Client: The target is a long-chain acyl-CoA synthetase from Bacillaceae.

Target sequence: MEKKYFLLRWKVLYGHPSLLESAIVGIPDKLFGEQVKAYVVIRDNVKPNEEEIKGFLKERIADYKVPQYVDFVQELPRNPGGKVLKDKLVQMHG

Starting minibinder: SDREFLKKYRNDFEELVRLYDEGKYDEFVKLVAKILEKVEDPERLFELMERLAAEMDPEVGEDFQEEGVFSRKDMIKAMKQGSKIVLKYLDQ

This is the structural model for those sequences.
């Protein structure tokens, strides 16, 4: 039986009208293991607020997926088929 | 049956496709919310849509299983594509 991630994703997006997109990736770190980072696209006329995004997600997603870092970007990288390129997001770190 | 369950929402699926084609995305999202409030078992609804998508259009099925991306436009597109798949299934 599948996980109910599609329903969860609707609840997350409906709960934060200014959050347009978010991609959560693990950033490998040899000394500290995996660090969790979100790349977030918000509405143009909204002020970015990392702690607000982290707190919103903490209430709604599994603890291990709550990002330790948030970068605000204008867009997420995608292949021609429209799928988010998570490996590119990992490479963009840092 | 799963077919009879999905038939209850045929008109809603048709309206979602229409709203998407007309570019009325705010109304689209509001209709999804209304469907989720009135459906007896919304988890069953989305599970059936994903299963049908996986069988009939695997790329759409993958969009239903995405875990780490929360994208308003991706969810609207996936729901529209899933609605079209359900309607095609019901017409069989």
């Amino acid at each position: 039986m599948e996980k109910k991630y599609f329903l969860l994703r609707w609840k997350v997006l409906y709960g934060h009208p200014s959050l347009l997109e978010s991609a959560i990736v693990g950033i490998p770190d040899k000394l500290f293991g995996e660090q969790v980072k979100a790349y977030v696209v918000i509405r143009d006329n909204v002020k970015p607020n990392e702690e607000e995004i982290k707190g919103f997600l903490k209430e709604r997603i599994a603890d291990y997926k709550v990002p330790q870092y948030v970068d605000f970007v204008q867009e997420l990288p995608r292949n021609p088929g429209g799928k988010v390129l998570k490996d590119k997001l990992v490479q963009m770190h840092g | 049956s799963d077919r009879e369950f999905l038939k209850k929402y045929r008109n809603d699926f048709e309206e979602l496709v229409r709203l998407y084609d007309e570019g009325k995305y705010d109304e689209f999202v509001k209709l999804v919310a209304k469907i989720l409030e009135k459906v007896e078992d919304p988890e069953r609804l989305f599970e059936l849509m994903e299963r049908l998508a996986a069988e009939m259009d695997p790329e759409v099925g993958e969009d239903f299983q995405e875990e780490g991306v929360f994208s308003r436009k991706d969810m609207i597109k996936a729901m529209k594509q899933g609605s079209k798949i359900v309607l095609k299934y019901l017409d069989q």

Consultant: All structures and binding effects here are computed rather than measured, and may be mistaken.

Client: What does the first trial, Lys73Arg in the binder's fifth helix, do?

Consultant: Predicted affinity is essentially unchanged, so Lys73 stays. Arginine adds a salt bridge to target Glu21 and leans against target Arg78, but like lysine it puts one positive charge beside another, which may limit any gain.

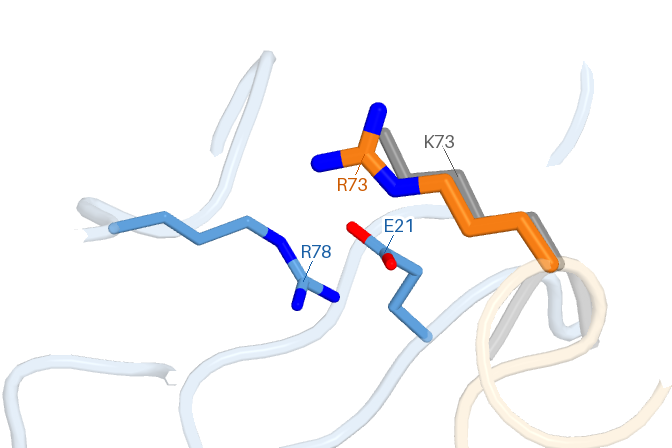
Lys73Arg beside target Glu21 and Arg78, with the old side chain gray, the new one orange and target residues blue. Here and below, any dashes link polar atoms that lie close in one sampled model; the text follows the consensus of the predictions, so the two can differ.

Client: And Gly68Gln, in the loop before the binder's strand?

Consultant: The modelled interface improves, making this the best design so far. Glycine offers only a backbone hydrogen bond to target Ile24. Glutamine keeps it, adds another to that backbone, and both touches and hydrogen-bonds to target Lys86. Its long polar side chain probably helps by reaching partners glycine cannot, though contacts also shift elsewhere.

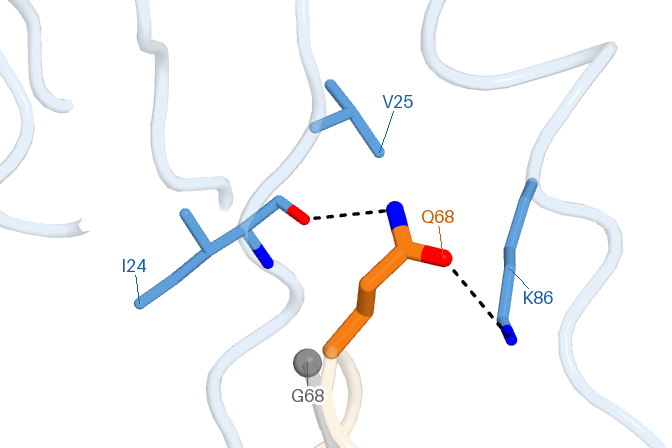
Gly68Gln with target Ile24, Val25 and Lys86.

Client: With Gln68 in place, how does Pro42Asn in the third helix fare?

Consultant: The calculation has no real preference, and Pro42 remains. Either residue only grazes target Leu7, so little seems to depend on this swap.

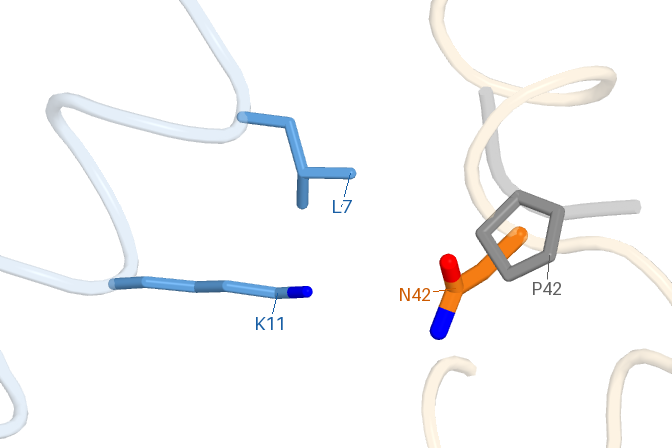
Pro42Asn near target Leu7 and Lys11.

Client: What about Glu47Tyr, along the same helix?

Consultant: Predicted binding holds level, and the swap is dropped. Glutamate rests against target Lys4, whereas tyrosine rests against target Glu2, apparently an even trade.

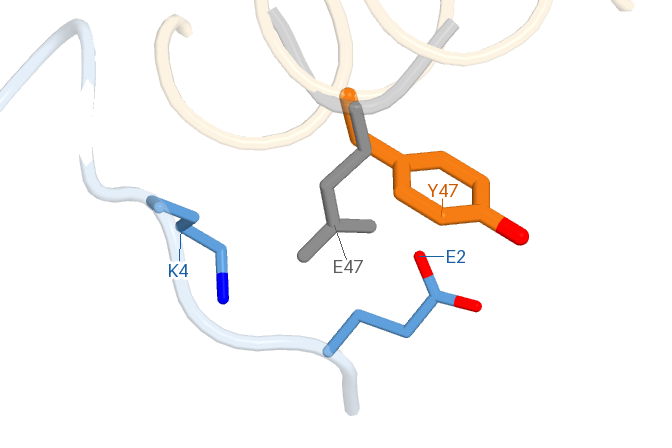
Glu47Tyr with target Glu2 and Lys4.

Client: What happens with Val69Trp/Phe70Val in the strand?

Consultant: The binder is far less likely to bind, by the model, and gets no reliable placement. Originally, Val69 touches target Val84, while Phe70 fits against target Arg9, Val12, Leu13 and Ile61 and pairs its backbone with target Ser22. Enlarging one side chain and shrinking its neighbor may spoil this fit, but neither swap can be singled out.

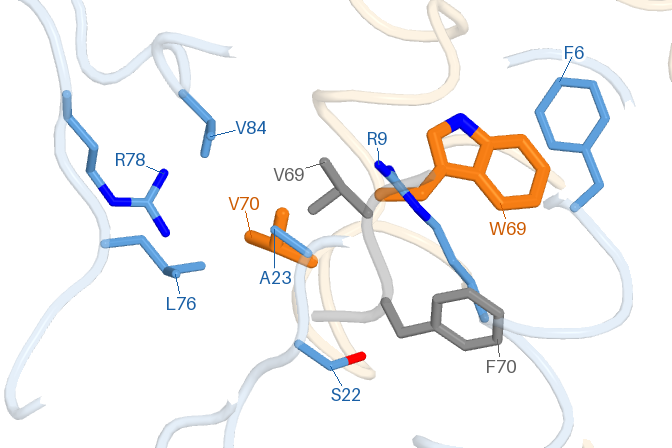
Val69Trp/Phe70Val with target residues including Arg9, Ser22 and Val84.

Client: And Phe64Glu/Glu66Arg, in the fourth helix and the following loop?

Consultant: This pair is strongly disfavored by the calculation, which leaves the binder's position uncertain. Phe64 normally covers target Phe6, and Glu66 forms a salt bridge with target Lys86. Putting a charge by the aromatic ring and reversing the charge by the lysine could each be costly.

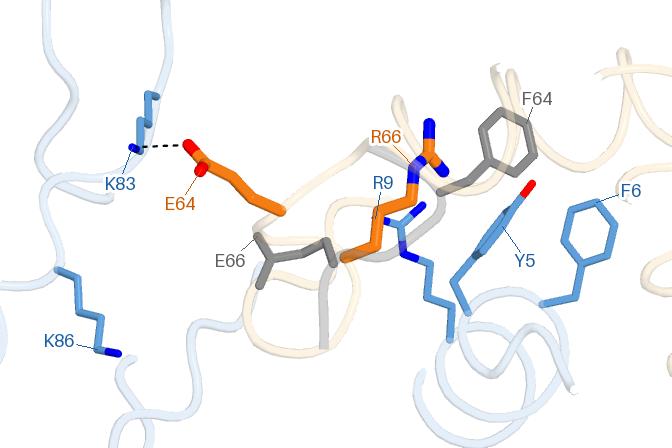
Phe64Glu/Glu66Arg with target residues including Phe6, Arg9 and Lys86.

Client: How about Ser71Phe/Lys73Ala, where the strand meets the fifth helix?

Consultant: Predicted affinity decreases sharply, and no dependable complex emerges. Alanine removes a positive charge near target Arg78, but phenylalanine cannot replace Ser71's side-chain hydrogen bonding at target Glu21 and Arg78. That loss is a plausible cause, though the swaps are not separated.

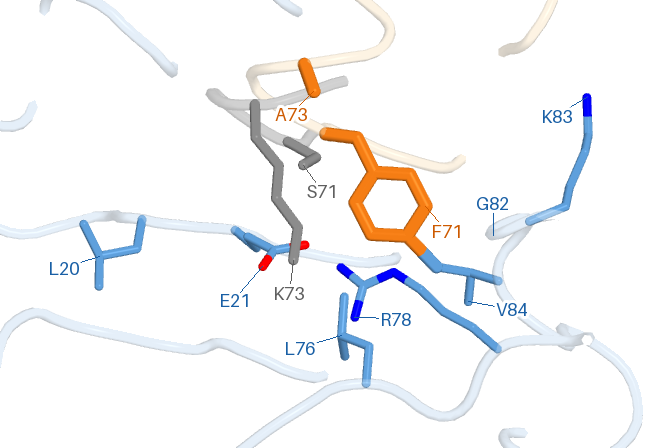
Ser71Phe/Lys73Ala with target residues including Glu21 and Arg78.

Client: What does Ser71Asn do alone?

Consultant: It is predicted to weaken binding, so Ser71 stays. Asparagine still hydrogen-bonds to target Glu21 but loses the bond to target Arg78. A small hydroxyl seems better suited to linking those two charged residues.

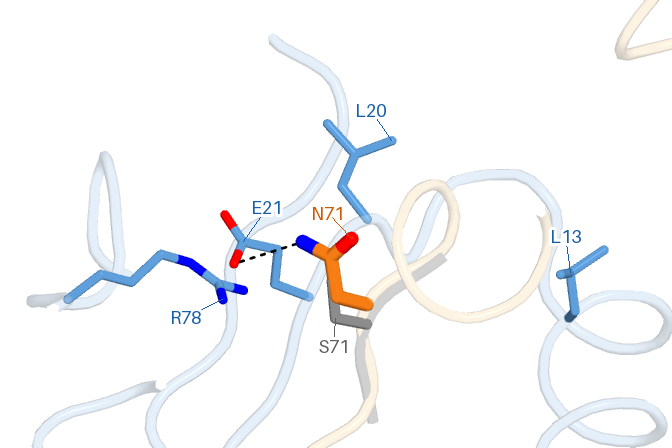
Ser71Asn with target Leu13, Leu20, Glu21 and Arg78.

Client: And Phe70Met in the strand?

Consultant: The modelled interface deteriorates badly, with no trustworthy arrangement left to inspect. Methionine is hydrophobic too, but in these surroundings its flexible chain may not replace the ring's broad contact with target Arg9, Val12, Leu13 and Ile61.

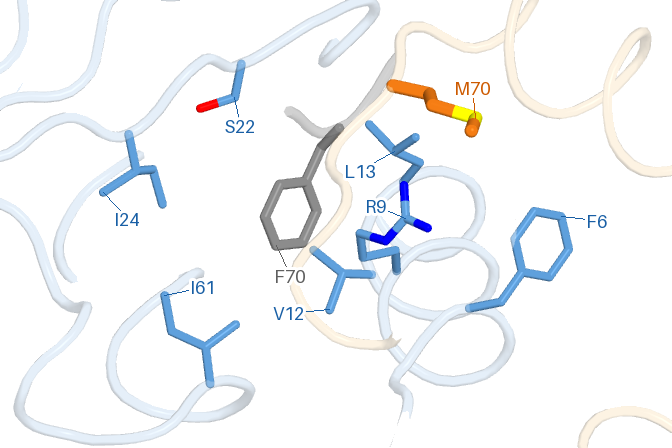
Phe70Met laid onto the earlier design's pose, with target residues including Arg9, Val12, Leu13 and Ile61.

Client: What comes of Glu50Ala/Phe64Ser, in the third and fourth helices?

Consultant: The calculation disfavors it. Ala50 gives up glutamate's contact with target Lys4 and merely brushes target Met1 and Lys3. Ser64 makes no lasting contact, where phenylalanine meets target Phe6. Lost aromatic packing may matter, but either swap could contribute.

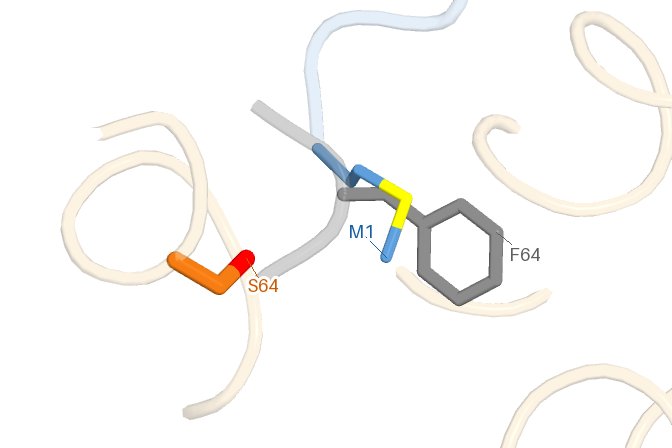
Phe64Ser with target Met1, the old binder laid onto the new pose.

Client: How does Phe28Glu in the second helix turn out?

Consultant: The binder is about as likely to bind, by the model, and Phe28 is kept. Glutamate loses the ring's contact with target Trp10, but binder Leu36 now reaches that tryptophan and binder Asp26 pairs with target Arg43, perhaps compensating.

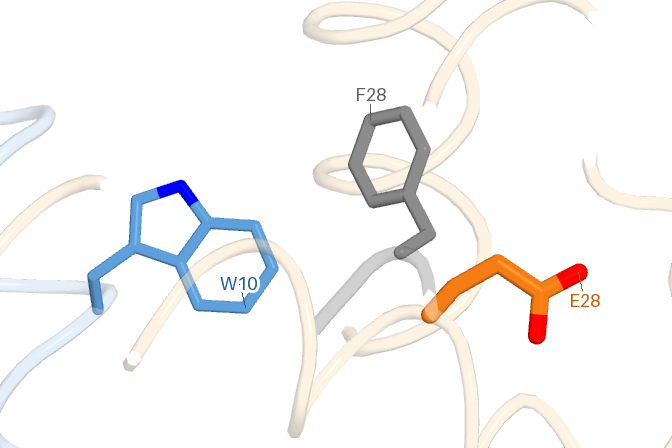
Phe28Glu beside target Trp10.

Client: And Glu67Thr in the loop?

Consultant: Predicted affinity hardly moves, so Glu67 remains. A faint contact with target Lys65 gives way to packing against target Tyr5, with no evident advantage.

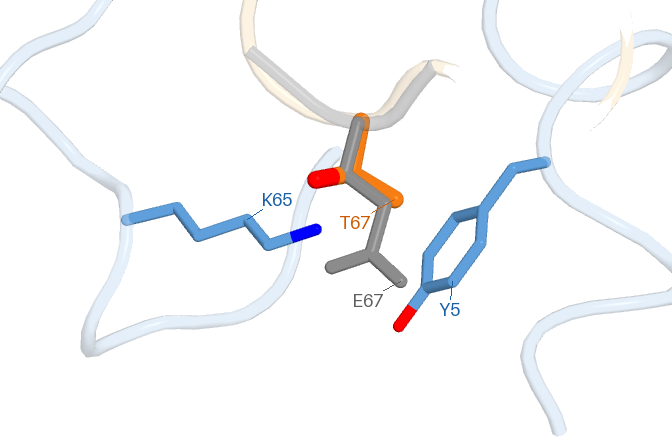
Glu67Thr with target Tyr5 and Lys65.

Client: What about Val29Phe in the second helix?

Consultant: Predicted affinity increases greatly, and this becomes the best design so far. Valine touches target Trp10 and Tyr14. Phenylalanine reaches both plus target Leu13, and the backbones of binder residues 29 and 33 now hydrogen-bond to that tyrosine. The larger ring probably fills this hydrophobic patch more completely.

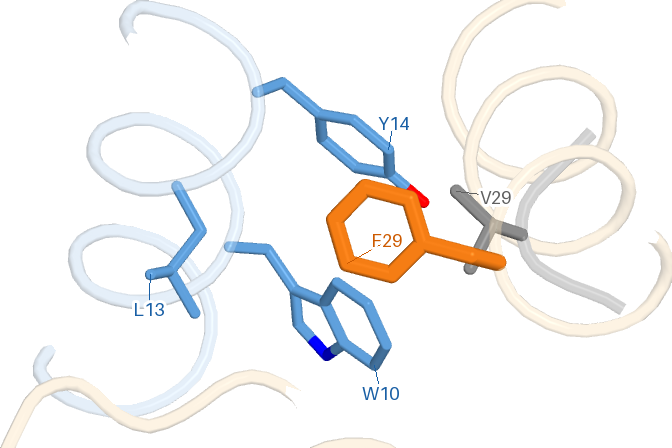
Val29Phe with target Trp10, Leu13 and Tyr14.

Client: With Gln68 and Phe29 carried forward, what does Lys73Arg do?

Consultant: Again the modelled interface is no better or worse, and Lys73 stays. Arginine lies against target Arg78 with the like charges still close, while binder Arg72 loses hydrogen bonds to the target backbone at Leu13 and His16.

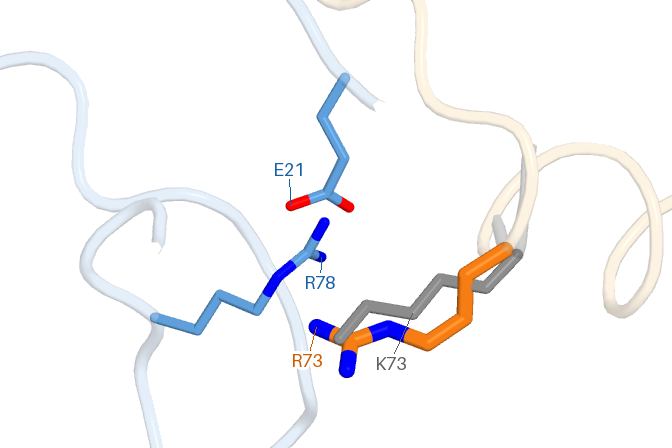
Lys73Arg near target Glu21 and Arg78.

Client: And its neighbor, Asp74Ala?

Consultant: That is predicted to weaken binding considerably. Aspartate forms a salt bridge with target Arg78, while alanine holds no stable contact, and the binder's backbone bonds to target Tyr14 disappear too. The bridge seems to outweigh any repulsion from nearby target Glu21.

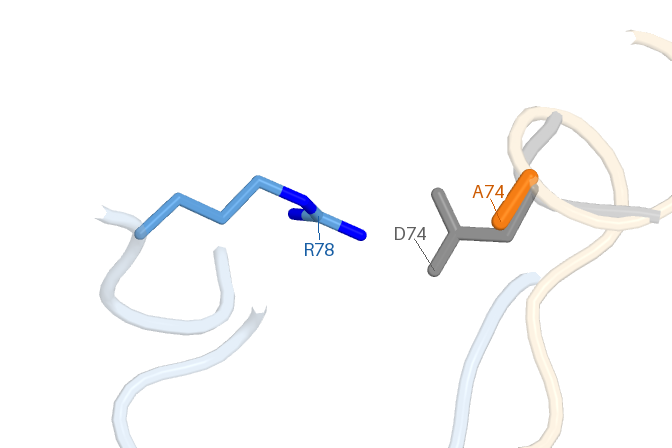
Asp74Ala beside target Arg78.

Client: What does Phe70Ile give in the strand?

Consultant: The design is much less likely to bind, by the model, and cannot be positioned with confidence. Phenylalanine here spans target Arg9, Val12, Ser22, Ile24 and Ile61. With everything else unchanged, the smaller, branched isoleucine may fit that site poorly.

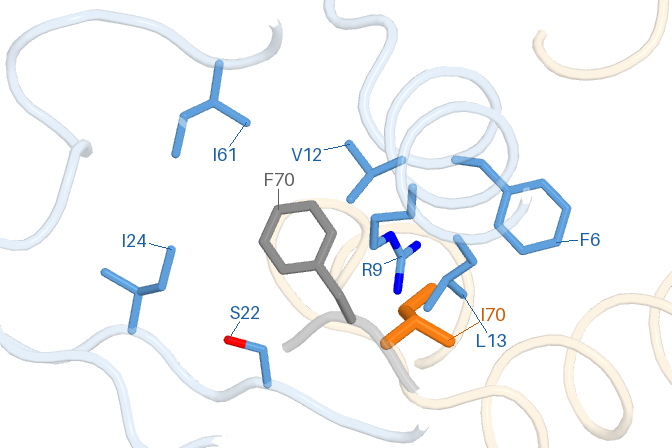
Phe70Ile laid onto the earlier design's pose, with target residues including Arg9, Val12, Ile24 and Ile61.

Client: How about Phe64Asn/Ala78Val, in the fourth and fifth helices?

Consultant: The modelled interface deteriorates markedly. Binder Val78 touches target Phe6 just as alanine does, but Asn64 loses phenylalanine's contacts with target Phe6 and Arg9. Every variant lacking Phe64 fares worse, suggesting the ring matters, although each includes a second swap.

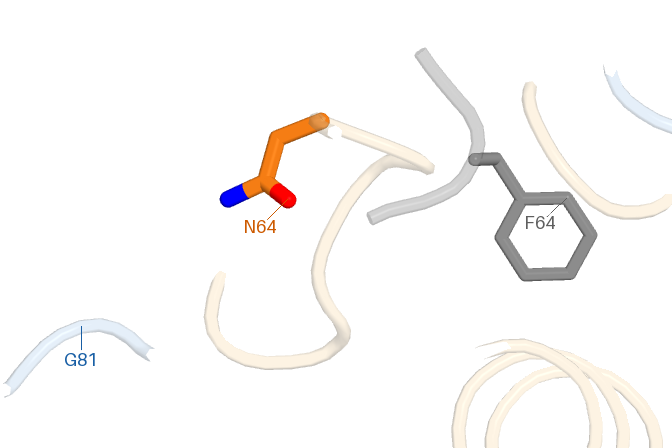
Phe64Asn with target Gly81, the old binder laid onto the new pose.

Client: And Phe29Glu, back in the second helix?

Consultant: Predicted affinity decreases steeply, so Phe29 stays. Glutamate still touches and hydrogen-bonds to target Tyr14 but abandons target Trp10 and Leu13. Together with the valine result, this suggests the position rewards broad hydrophobic coverage.

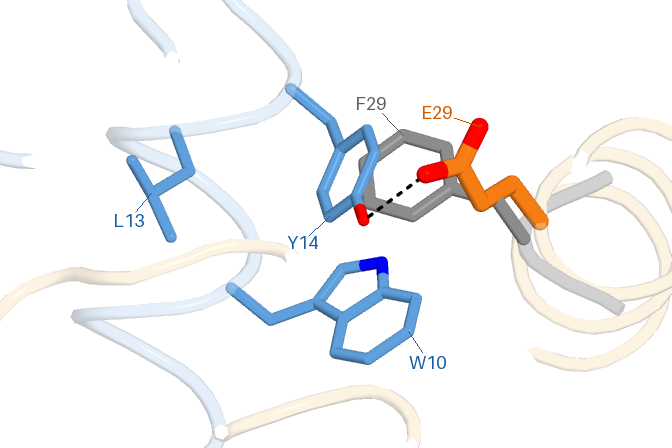
Phe29Glu with target Trp10, Leu13 and Tyr14.

Client: What about Phe70Ile/Met75Thr, in the strand and fifth helix?

Consultant: The pair is favored by the calculation and becomes the best design so far. Ile70 leaves target Ile24 and Ile61 but lies against target Arg9, Val12 and Leu13, keeping the backbone bond to target Ser22. Thr75 retains methionine's contacts with target Phe6, Trp10 and Leu13, and trades packing against Arg9 for a hydrogen bond to it.

Since Phe70Ile alone is strongly disfavored, Thr75 is what makes it acceptable, perhaps by letting the two side chains settle differently around target Arg9. How Met75Thr would fare alone is unknown.

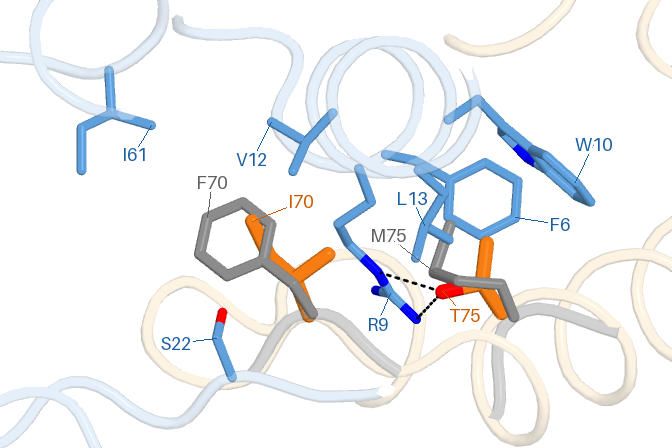
Phe70Ile/Met75Thr with target residues including Phe6, Arg9, Trp10, Val12 and Leu13.

Client: Which design is best overall?

Consultant: The one carrying Val29Phe/Gly68Gln/Phe70Ile/Met75Thr. Its interface is modelled with confidence, and it is predicted to bind far better than the starting design.

Final sequence: SDREFLKKYRNDFEELVRLYDEGKYDEFFKLVAKILEKVEDPERLFELMERLAAEMDPEVGEDFQEEQVISRKDTIKAMKQGSKIVLKYLDQ

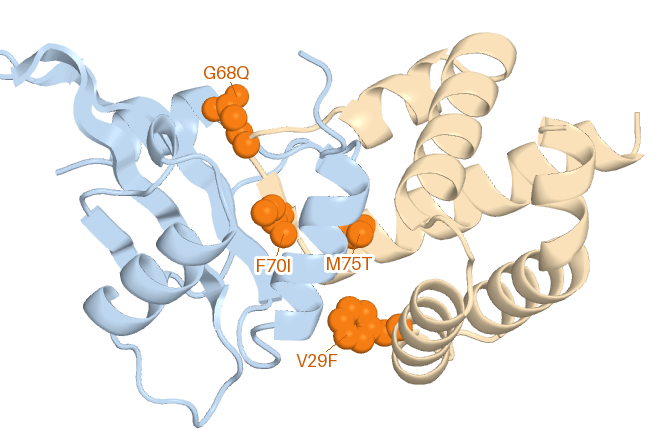
The final complex, with the target pale blue, the binder pale orange and side chains that differ from the start as orange spheres.

Client: So what does this target want from a binder?

Consultant: The predictions favor hydrophobic coverage of the target's helical face at Phe6, Leu7, Trp10, Leu13 and Tyr14, with a large ring at binder position 29 and probably at 64. They also favor backbone bonds from the binder's strand and flanking residues to target Leu20, Ser22 and Ile24. Around these, binder Gln68 reaches target Lys86, the small Ser71 links target Glu21 and Arg78, and the acidic Asp74 pairs with that arginine.

Binder positions 70 and 75 are best chosen together, as phenylalanine with methionine or, better by the model, isoleucine with threonine. The swaps tried at 28, 42, 47, 67 and 73 make little predicted difference. The calculations argue against an acid at 29, polar replacements at 64, larger residues at 71, losing the charge at 74, and replacing Phe70 on its own.